# Side-chain preferences of an antibody Fv directed at a bacterial VOC domain

A phenylalanine, set beside a glutamine in a surface loop, is the most distinctive residue of this site on a bacterial VOC domain-containing protein. The binder is an antibody Fv. All structures and outcomes described here are predictions from a model, and none has been checked by experiment.

Target sequence: MPSMIFVNVPVADLKASMAYYKALGFDHNPQFTDNTAACIVISDAIYVMVLTHQKFKEFSSNPIPDAKIETGALYALSRDSREAVDAIAEAGLKAGGSEFRPAQDMGFMYSRAIADLDGHVWEYVWMDMSGEPPSA

Starting binder: VH: QVQLQQSGAELVRAGSSVKMSCKASGYTSSLIVFNWVKQRPGQGLEWIGYIFVPVGFTSYNEKFKGKTTLTVDRSSSTAYMQLRSLTSEDAAVYFCARTSYIPKENFIISEMSWGQGTTLTVSS VL: DIQMTQTTSSLSASLGDRVTISCRASQDVSNYLNWYQQKPDGTVKLLIYYASRLASGVPSRFSGSGSGTDYSLTISNLEHEDIATYFCQQDYSPPFTFGGGTKLEIK

In silico complex, binder last:
């Protein structure tokens, strides 16, 4: 079985976070969701576990940082096109997220970084995989 | 084939605690859940909860929350269930079941094994 | 919580018969429905998962069907080894509740 990743992040409001990720197109798996945690499905190998602060503290004795002012990680997800990057970024903004930094366009790569409701940063990235050098 | 060996029968005084084990042997996958199930004499099966091994996430039937603690020792492939503040209502057979899932098919079961059960008797 | 109902608590049938055991969920479980056999000695094994998929090593005379809230286990050509209690369970959403069981006796 190929390796999988379960990204565990603490959230203030479990149902609000579920709705936020649903608006991005990511549904949850009901089997691994209860009133303390939700399993958000990104792909067959990529999952985000959104946890109440109380549940998260069961796994970590260290203080939970405020992700709105202390950025501990940036999570990049590939998208199939520039338009797909904009579509998911705009869905995030509409759902209550915020632009973390200005969009980056290098011709061969395009990205937008959107913080979720708790400040966890997701970078949506398209890269030109054609191998052709930029015309300009 | 995964085989589960549960710890032996327990006779425990009311008010005390007990910790049972469920050891898996054989090949293991990374996407494993241990479920625990209660069966009182002459009664049906009652789901207690599970522990999702990759991250240690637990989910409990509300009826057993506060009564039960589920843990796992990944190095020995052993799941544990602790029951506290025992009463006559806790006298039952307790099963563990180990489930492997296929993520590609939205977590459909790929394999499941049941332990033989652990009988708990509670004395007054 | 999702309640699982097996309205028939016991049934009696003859060797070679075909029997059907019903299970109803209080809400749609999207085929996340399992069937278990508990032998008289207390041992439990999985028969059917995801409503209709046969578990490894289970004879093909066992089959599952249904969708939504209504599911069935069918046992064809009954044999003595089929003396057991049969439970349905949903594994769609915790708590993963069981039906009350259906005890099968063979005349």
């Amino acid at each position: 079985m190929p390796s999988m990743i379960f990204v565990n992040v603490p959230v203030a409001d479990l149902k609000a976070s579920m709705a936020y990720y649903k608006a991005l197109g990511f549904d949850h798996n009901p089997q691994f969701t209860d009133n303390t945690a939700a399993c958000i499905v990104i792909s067959d190998a990529i999952y985000v576990m959104v946890l109440t602060h109380q549940k998260f503290k069961e796994f970590s004795s260290n203080p939970i940082p405020d992700a709105k002012i202390e950025t501990g990680a940036l999570y990049a997800l590939s998208r199939d096109s520039r338009e797909a990057v904009d579509a998911i970024a705009e869905a995030g903004l509409k759902a209550g997220g915020s632009e973390f930094r200005p969009a980056q366009d290098m011709g061969f790569m395009y990205s937008r970084a959107i913080a979720d409701l708790d400040g966890h940063v997701w970078e949506y990235v398209w890269m030109d995989m054609s191998g052709e050098p930029p015309s300009a | 084939q995964v085989q589960l060996q549960q710890s032996g029968a327990e006779l425990v005084r009311a008010g005390s605690s007990v910790k049972m084990s469920c050891k898996a042997s054989g090949y293991t996958s990374s996407l494993i859940v241990f479920n625990w199930v209660k069966q009182r004499p002459g009664q049906g099966l009652e789901w207690i909860g599970y522990i999702f091994v990759p991250v240690g996430f637990t989910s409990y039937n509300e009826k057993f929350k506060g009564k039960t603690t589920l843990t796992v020792d990944r190095s020995s492939s052993t799941a544990y269930m602790q029951l506290r503040s025992l009463t006559s209502e806790d006298a039952a057979v307790y099963f563990c079941a180990r489930t492997s899932y296929i993520p590609k098919e939205n977590f459909i079961i790929s394999e499941m094994s049941w332990g033989q059960g652990t009988t708990l008797t509670v004395s007054s | 919580d999702i309640q699982m109902t097996q309205t028939t608590s016991s049934l009696s049938a003859s060797l070679g018969d075909r029997v059907t055991i019903s299970c109803r969920a209080s809400q749609d479980v999207s085929n996340y429905l399992n069937w278990y056999q508990q032998k008289p000695d207390g041992t439990v094994k999985l028969l059917i998962y995801y409503a209709s998929r046969l578990a490894s090593g289970v004879p093909s005379r066992f089959s599952g069907s249904g969708s939504g809230t209504d599911y069935s286990l069918t046992i064809s050509n009954l044999e003595h080894e089929d003396i057991a209690t049969y439970f349905c369970q949903q594994d769609y959403s915790p708590p993963f509740t069981f039906g009350g069981g259906t005890k099968l006796e063979i005349k």

Binder residues carry the prefix H: (heavy chain) or L: (light chain), target residues carry none, and numbering is sequential along each chain. The loop pair is Q31 and F32. Nearby lie the strand residues F6, A37, Y47 and M49 and the helical residues K55, E58 and F59. Each variant is made from, and compared with, the best design so far, called the template.

1. H:F57M replaces a CDR-H2 ring lying against D34, A37 and K55, and H:N106S shortens a hydrogen-bond partner of N29. Together they likely make a much looser binder. No reliable pose emerges, so the cause is uncertain, though flexible methionine may substitute poorly for a flat ring.

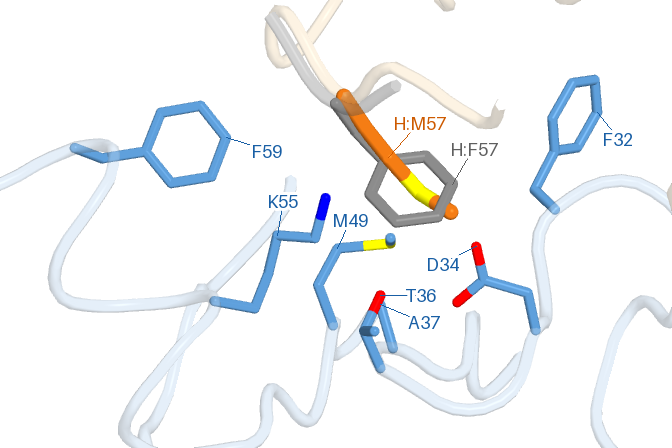
H:F57M near D34, A37 and K55, with the old side chain gray, the new one orange and target residues blue. These views use one predicted model apiece and draw its polar contacts as dashes; the description keeps to bonds found in a majority of the models.

2. H:F52W enlarges a ring resting on F6 and F32, and H:P103G removes a proline touching M4. H:F107S removes a ring that meets N29, F32 and Y47. The predicted result is parity with the template, which is kept. H:W52 additionally reaches M49, H:G103 makes no lasting contact, and H:S107 retains only the backbone hydrogen bond to Q31. The larger indole may offset the packing lost in CDR-H3.

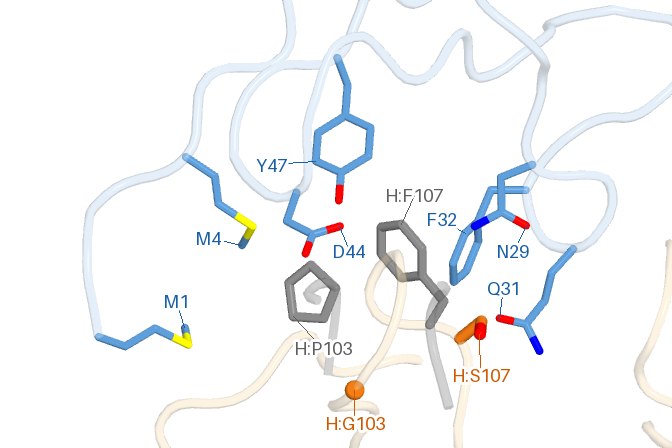
H:F107S and H:P103G with M4, N29, Q31, F32 and Y47.

3. H:V33I and H:V55T alter valines that touch F32 and F6, respectively, while L:D91T alters a residue whose backbone bonds to Q31. Predicted binding is far weaker than the template's. The model cannot place this variant with confidence; a hydroxyl facing nonpolar F6 is one possible cost.

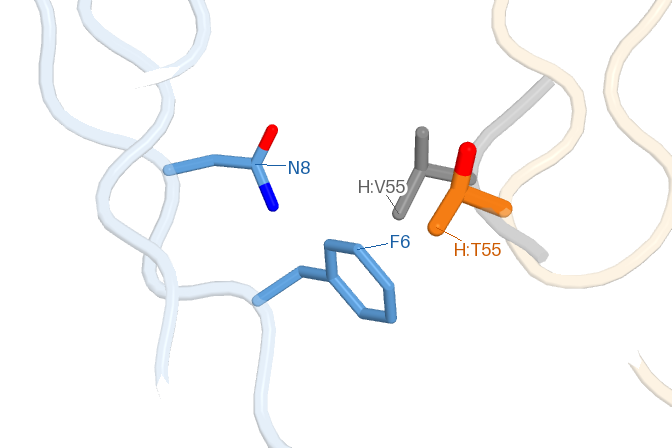
H:V55T beside F6 and N8.

4. H:Y50V removes a tyrosine that covers F32 and hydrogen-bonds to the Q31 backbone. H:F57Y adds a hydroxyl to the ring by A37, and L:Y92F takes one from the ring against P30. The combination likely loosens binding greatly. No dependable complex is obtained, but valine can supply neither the reach nor the hydroxyl of H:Y50.

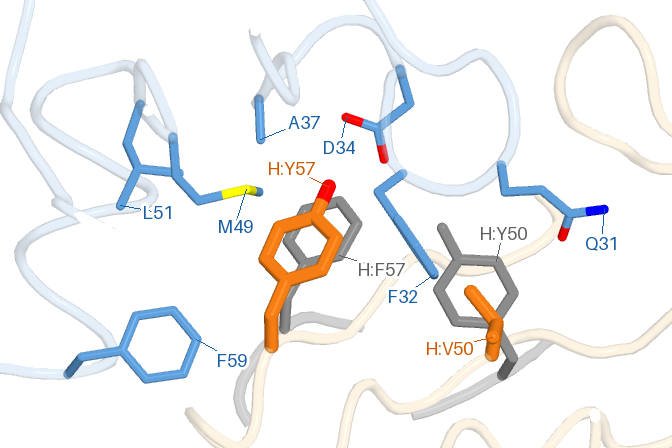
H:F57Y and H:Y50V with Q31, F32, D34 and A37.

5. H:F107I replaces the ring meeting N29, F32 and Y47, and L:Y32L replaces one lying against Q31. The computed result is a loss in binding. H:I107 has no persistent contact, L:L32 only grazes Q31, and CDR-H3 releases N29 and D44. Giving up both rings may leave the target loop poorly enclosed.

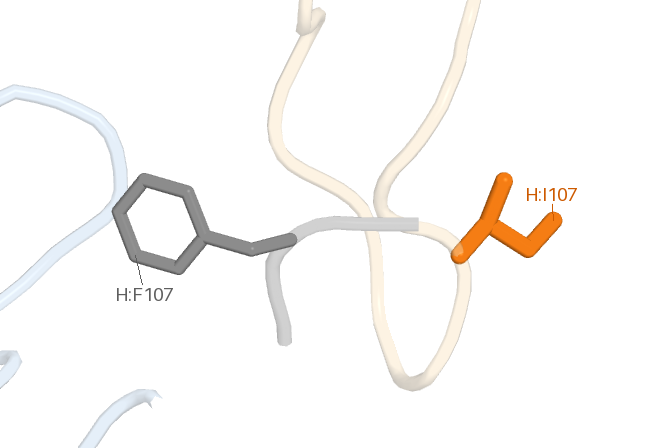
H:F107I, with the old binder superposed on the new pose and no target residue near enough to draw.

6. H:S30P alters a serine that brushes M1, H:V55I lengthens the valine on F6, and L:R53K alters a residue with no regular contact. Predicted binding is stronger, and this variant becomes the template. H:P30 rests on M1 and H:I55 spans F6 and M49, while L:K53 stays uninvolved. H:F57 also gains M49 and L:S93 gains P30, although CDR-H3 loses contacts with N29 and D44. Fuller coverage of the nonpolar strand surface plausibly helps, but no change is isolated.

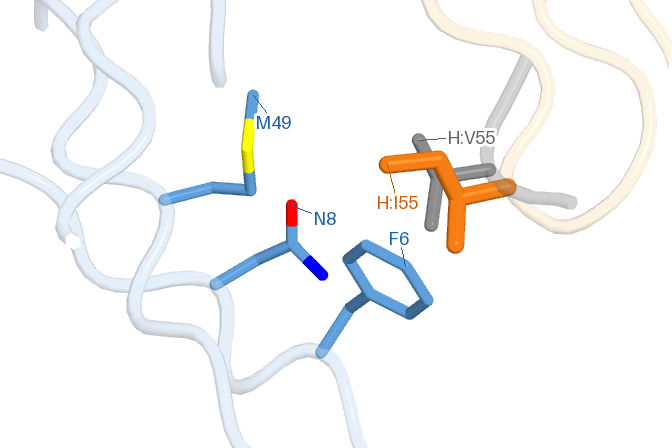
H:V55I with F6, N8 and M49.

7. H:G56S adds a side chain where glycine skims F59, and H:S110D adds a charge away from the contacts. The pair likely makes a tighter binder and is carried forward as the new template. H:S56 still only skims F59 and H:D110 does not engage the target, so the contacts do not explain the gain.

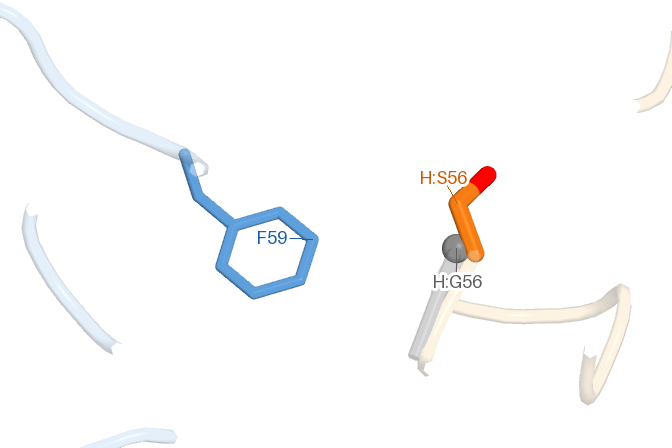
H:G56S beside F59.

8. H:S59V replaces a serine hydrogen-bonded to D34, and L:D91E lengthens the residue whose backbone holds Q31. The modelled result is a loss in binding. H:E91's counterpart bond is not at issue on the heavy chain, where H:V59 merely leans on D34; L:E91 keeps its backbone bond to Q31. Depriving the D34 carboxylate of a donor is the probable cost.

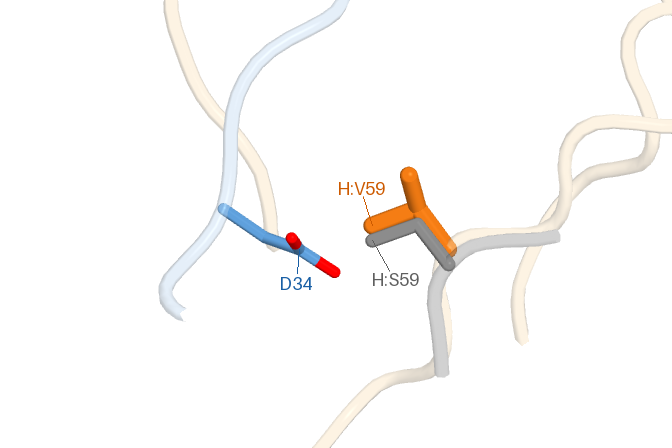
H:S59V beside D34.

9. H:Y101Q and L:F96Q replace rings that meet F32 and Q31, respectively, and H:P103H replaces a proline lightly touching M4, D44 and Y47. Binding is predicted to be far weaker. None of the new residues holds a contact, and H:F107 loses its bond to Q31. Flexible amides probably cannot reproduce the aromatic walls around the loop.

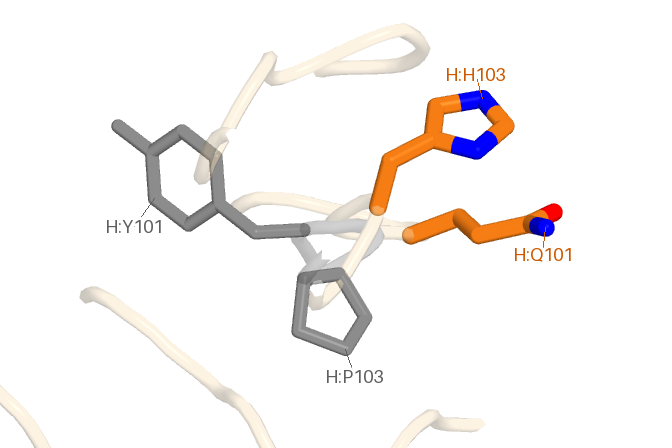
H:P103H and H:Y101Q, with the old binder superposed on the new pose and no target residue near enough to draw.

10. H:F57D replaces the ring now lying on A37, M49 and K55, and H:T58H replaces a threonine bonded to K55 through both backbone and side chain. These changes likely make a much looser binder. H:D57 forms a salt bridge with K55, and H:H58 keeps the backbone bond while bonding to E58, but the H:F107 bond to Q31 disappears. Surface polar pairs apparently fail to repay the lost nonpolar packing.

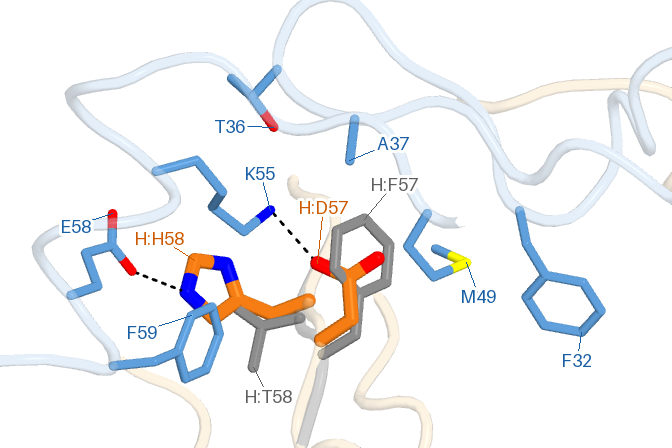
H:F57D and H:T58H with A37, M49, K55 and E58.

11. H:S56G restores the glycine near F59, H:T58I removes a hydroxyl bonded to K55, and L:D91G strips the side chain from a backbone partner of Q31. The prediction is parity, and the template stands. H:G56 still skims F59, and H:I58 keeps the backbone bond to K55. Bonds to Q31 from L:91, L:Y92 and H:F107 are lost, perhaps balanced by H:N106 regaining N29 and H:F107 reaching M4.

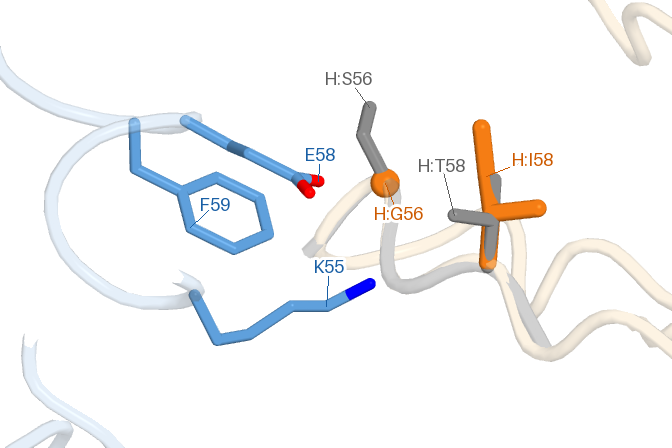
H:T58I and H:S56G with K55, E58 and F59.

12. H:K104S shortens a lysine at the fringe of D44, and L:Y32F removes the hydroxyl from a ring against Q31. Predicted binding is weaker. H:S104 brushes V41, D44 and Y47, and L:F32 still meets Q31. The contacts offer little explanation, although the lost positive charge near D44 or the lost hydroxyl could matter.

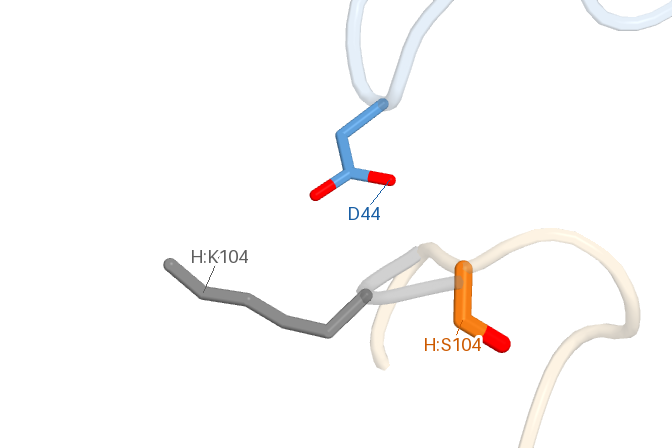
H:K104S beside D44.

13. H:F57G removes the ring on A37, M49 and K55, and H:F107V shrinks the ring on F32 and Y47. The binder likely becomes far looser. No trustworthy pose is found, and since an earlier variant tolerated serine at H:107, suspicion falls mainly on the space vacated at H:57.

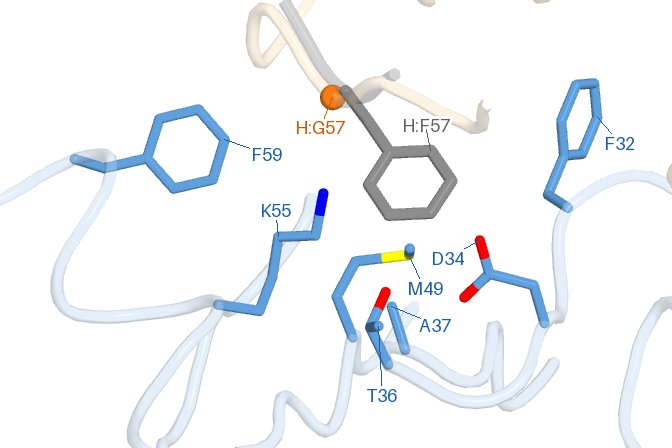
H:F57G with A37, M49, K55 and F59.

14. H:F107I again replaces the ring on F32 and Y47, now with L:S93V at a serine touching P30. The computed result is parity, leaving the template in place. The new residues only graze Q31 and P30, respectively, but H:Y101 now packs against and bonds to Y47, and H:P103 meets D44. Neighbours seem able to compensate, suggesting that the loss in variant 5 depended on L:Y32L or on the earlier template.

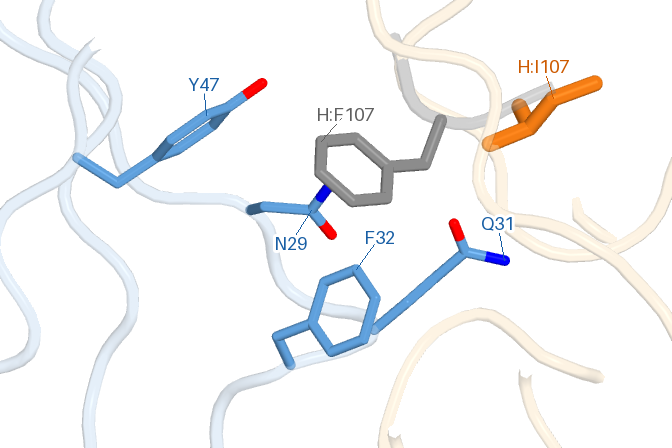
H:F107I with N29, Q31, F32 and Y47.

15. H:S59Y enlarges the serine bonded to D34, and L:D91L makes a backbone partner of Q31 nonpolar. Predicted binding is far weaker. The complex cannot be modelled with confidence; crowding at either position is plausible.

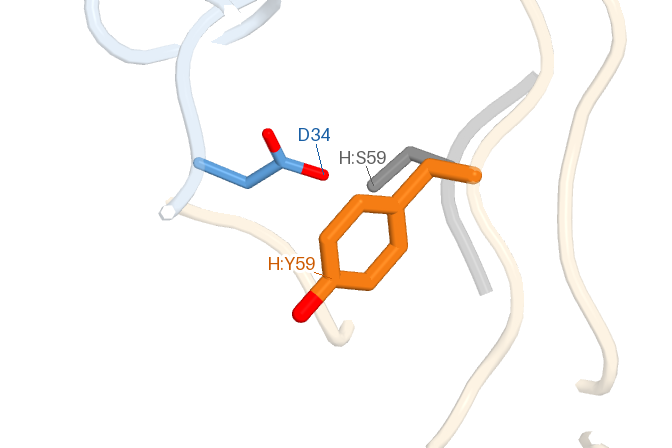
H:S59Y beside D34.

16. H:Y50D replaces the tyrosine holding F32 and the Q31 backbone, and L:Y32W enlarges a ring against Q31. They likely make a much looser binder. L:W32 covers P30 and Q31, and new bonds link H:N106 to N29 and L:D91 to Q31. However, H:D50 makes no sustained contact, and H:F107 and L:Y92 lose their Q31 bonds. A short carboxylate probably cannot seat the loop as tyrosine does.

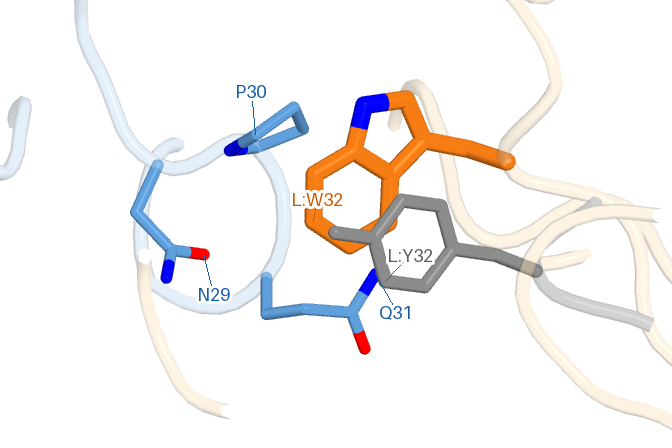
L:Y32W with N29, P30 and Q31.

17. H:P103S replaces the proline at the edge of M4, D44 and Y47, and H:F107M replaces the ring on F32 and Y47. The predicted result is parity, and neither change is retained. H:S103 touches M4 and bonds to Y47 and the D44 backbone, while H:N106 regains N29. H:M107 preserves the packing but not the backbone bond to Q31, so gains and losses appear to cancel.

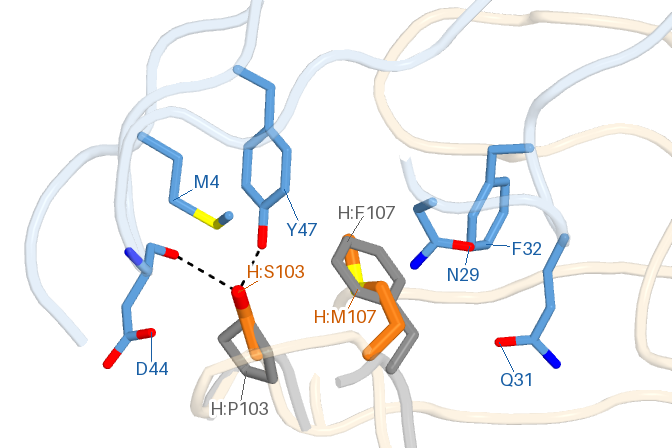
H:F107M and H:P103S with M4, F32, D44 and Y47.

The best design is variant 7, which carries H:S30P, H:V55I, H:G56S, H:S110D and L:R53K. It is predicted to bind far better than the starting Fv, although its modelled interface is only moderately certain.

Final binder: VH: QVQLQQSGAELVRAGSSVKMSCKASGYTSPLIVFNWVKQRPGQGLEWIGYIFVPISFTSYNEKFKGKTTLTVDRSSSTAYMQLRSLTSEDAAVYFCARTSYIPKENFIIDEMSWGQGTTLTVSS VL: DIQMTQTTSSLSASLGDRVTISCRASQDVSNYLNWYQQKPDGTVKLLIYYASKLASGVPSRFSGSGSGTDYSLTISNLEHEDIATYFCQQDYSPPFTFGGGTKLEIK

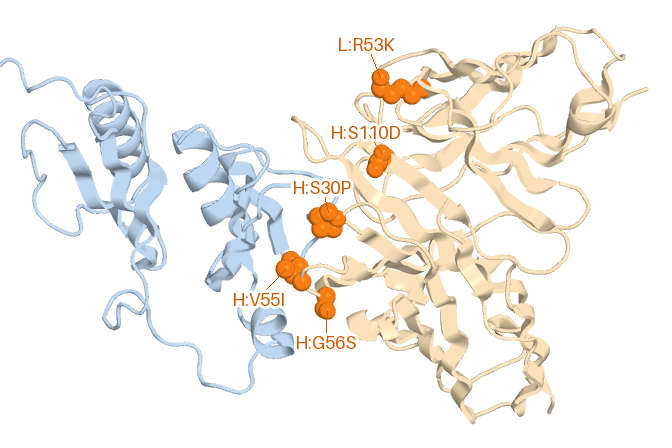
The final complex, with the target pale blue, the binder pale orange and side chains that differ from the start as orange spheres.

Because changes always came in groups, preferences at single positions remain inferences. The predictions favor an aromatic enclosure for Q31 and F32, built from H:Y50, H:F52, H:Y101, L:Y32 and L:F96 and supported by hydrogen bonds to Q31 from H:Y50 and the light-chain backbone. For the strand surface at F6, A37 and M49, they favor nonpolar bulk: isoleucine at H:55 and phenylalanine at H:57. D34 appears to want a small donor such as H:S59, whereas K55 can be held by the H:58 backbone. H:103 and H:107 are more permissive when neighbours compensate.

The predictions argue against replacing H:Y50, H:F57, H:S59 or L:Y32, since every variant that does so fares worse. They also discourage larger or branched side chains at L:91, and trading aromatic packing for a surface salt bridge.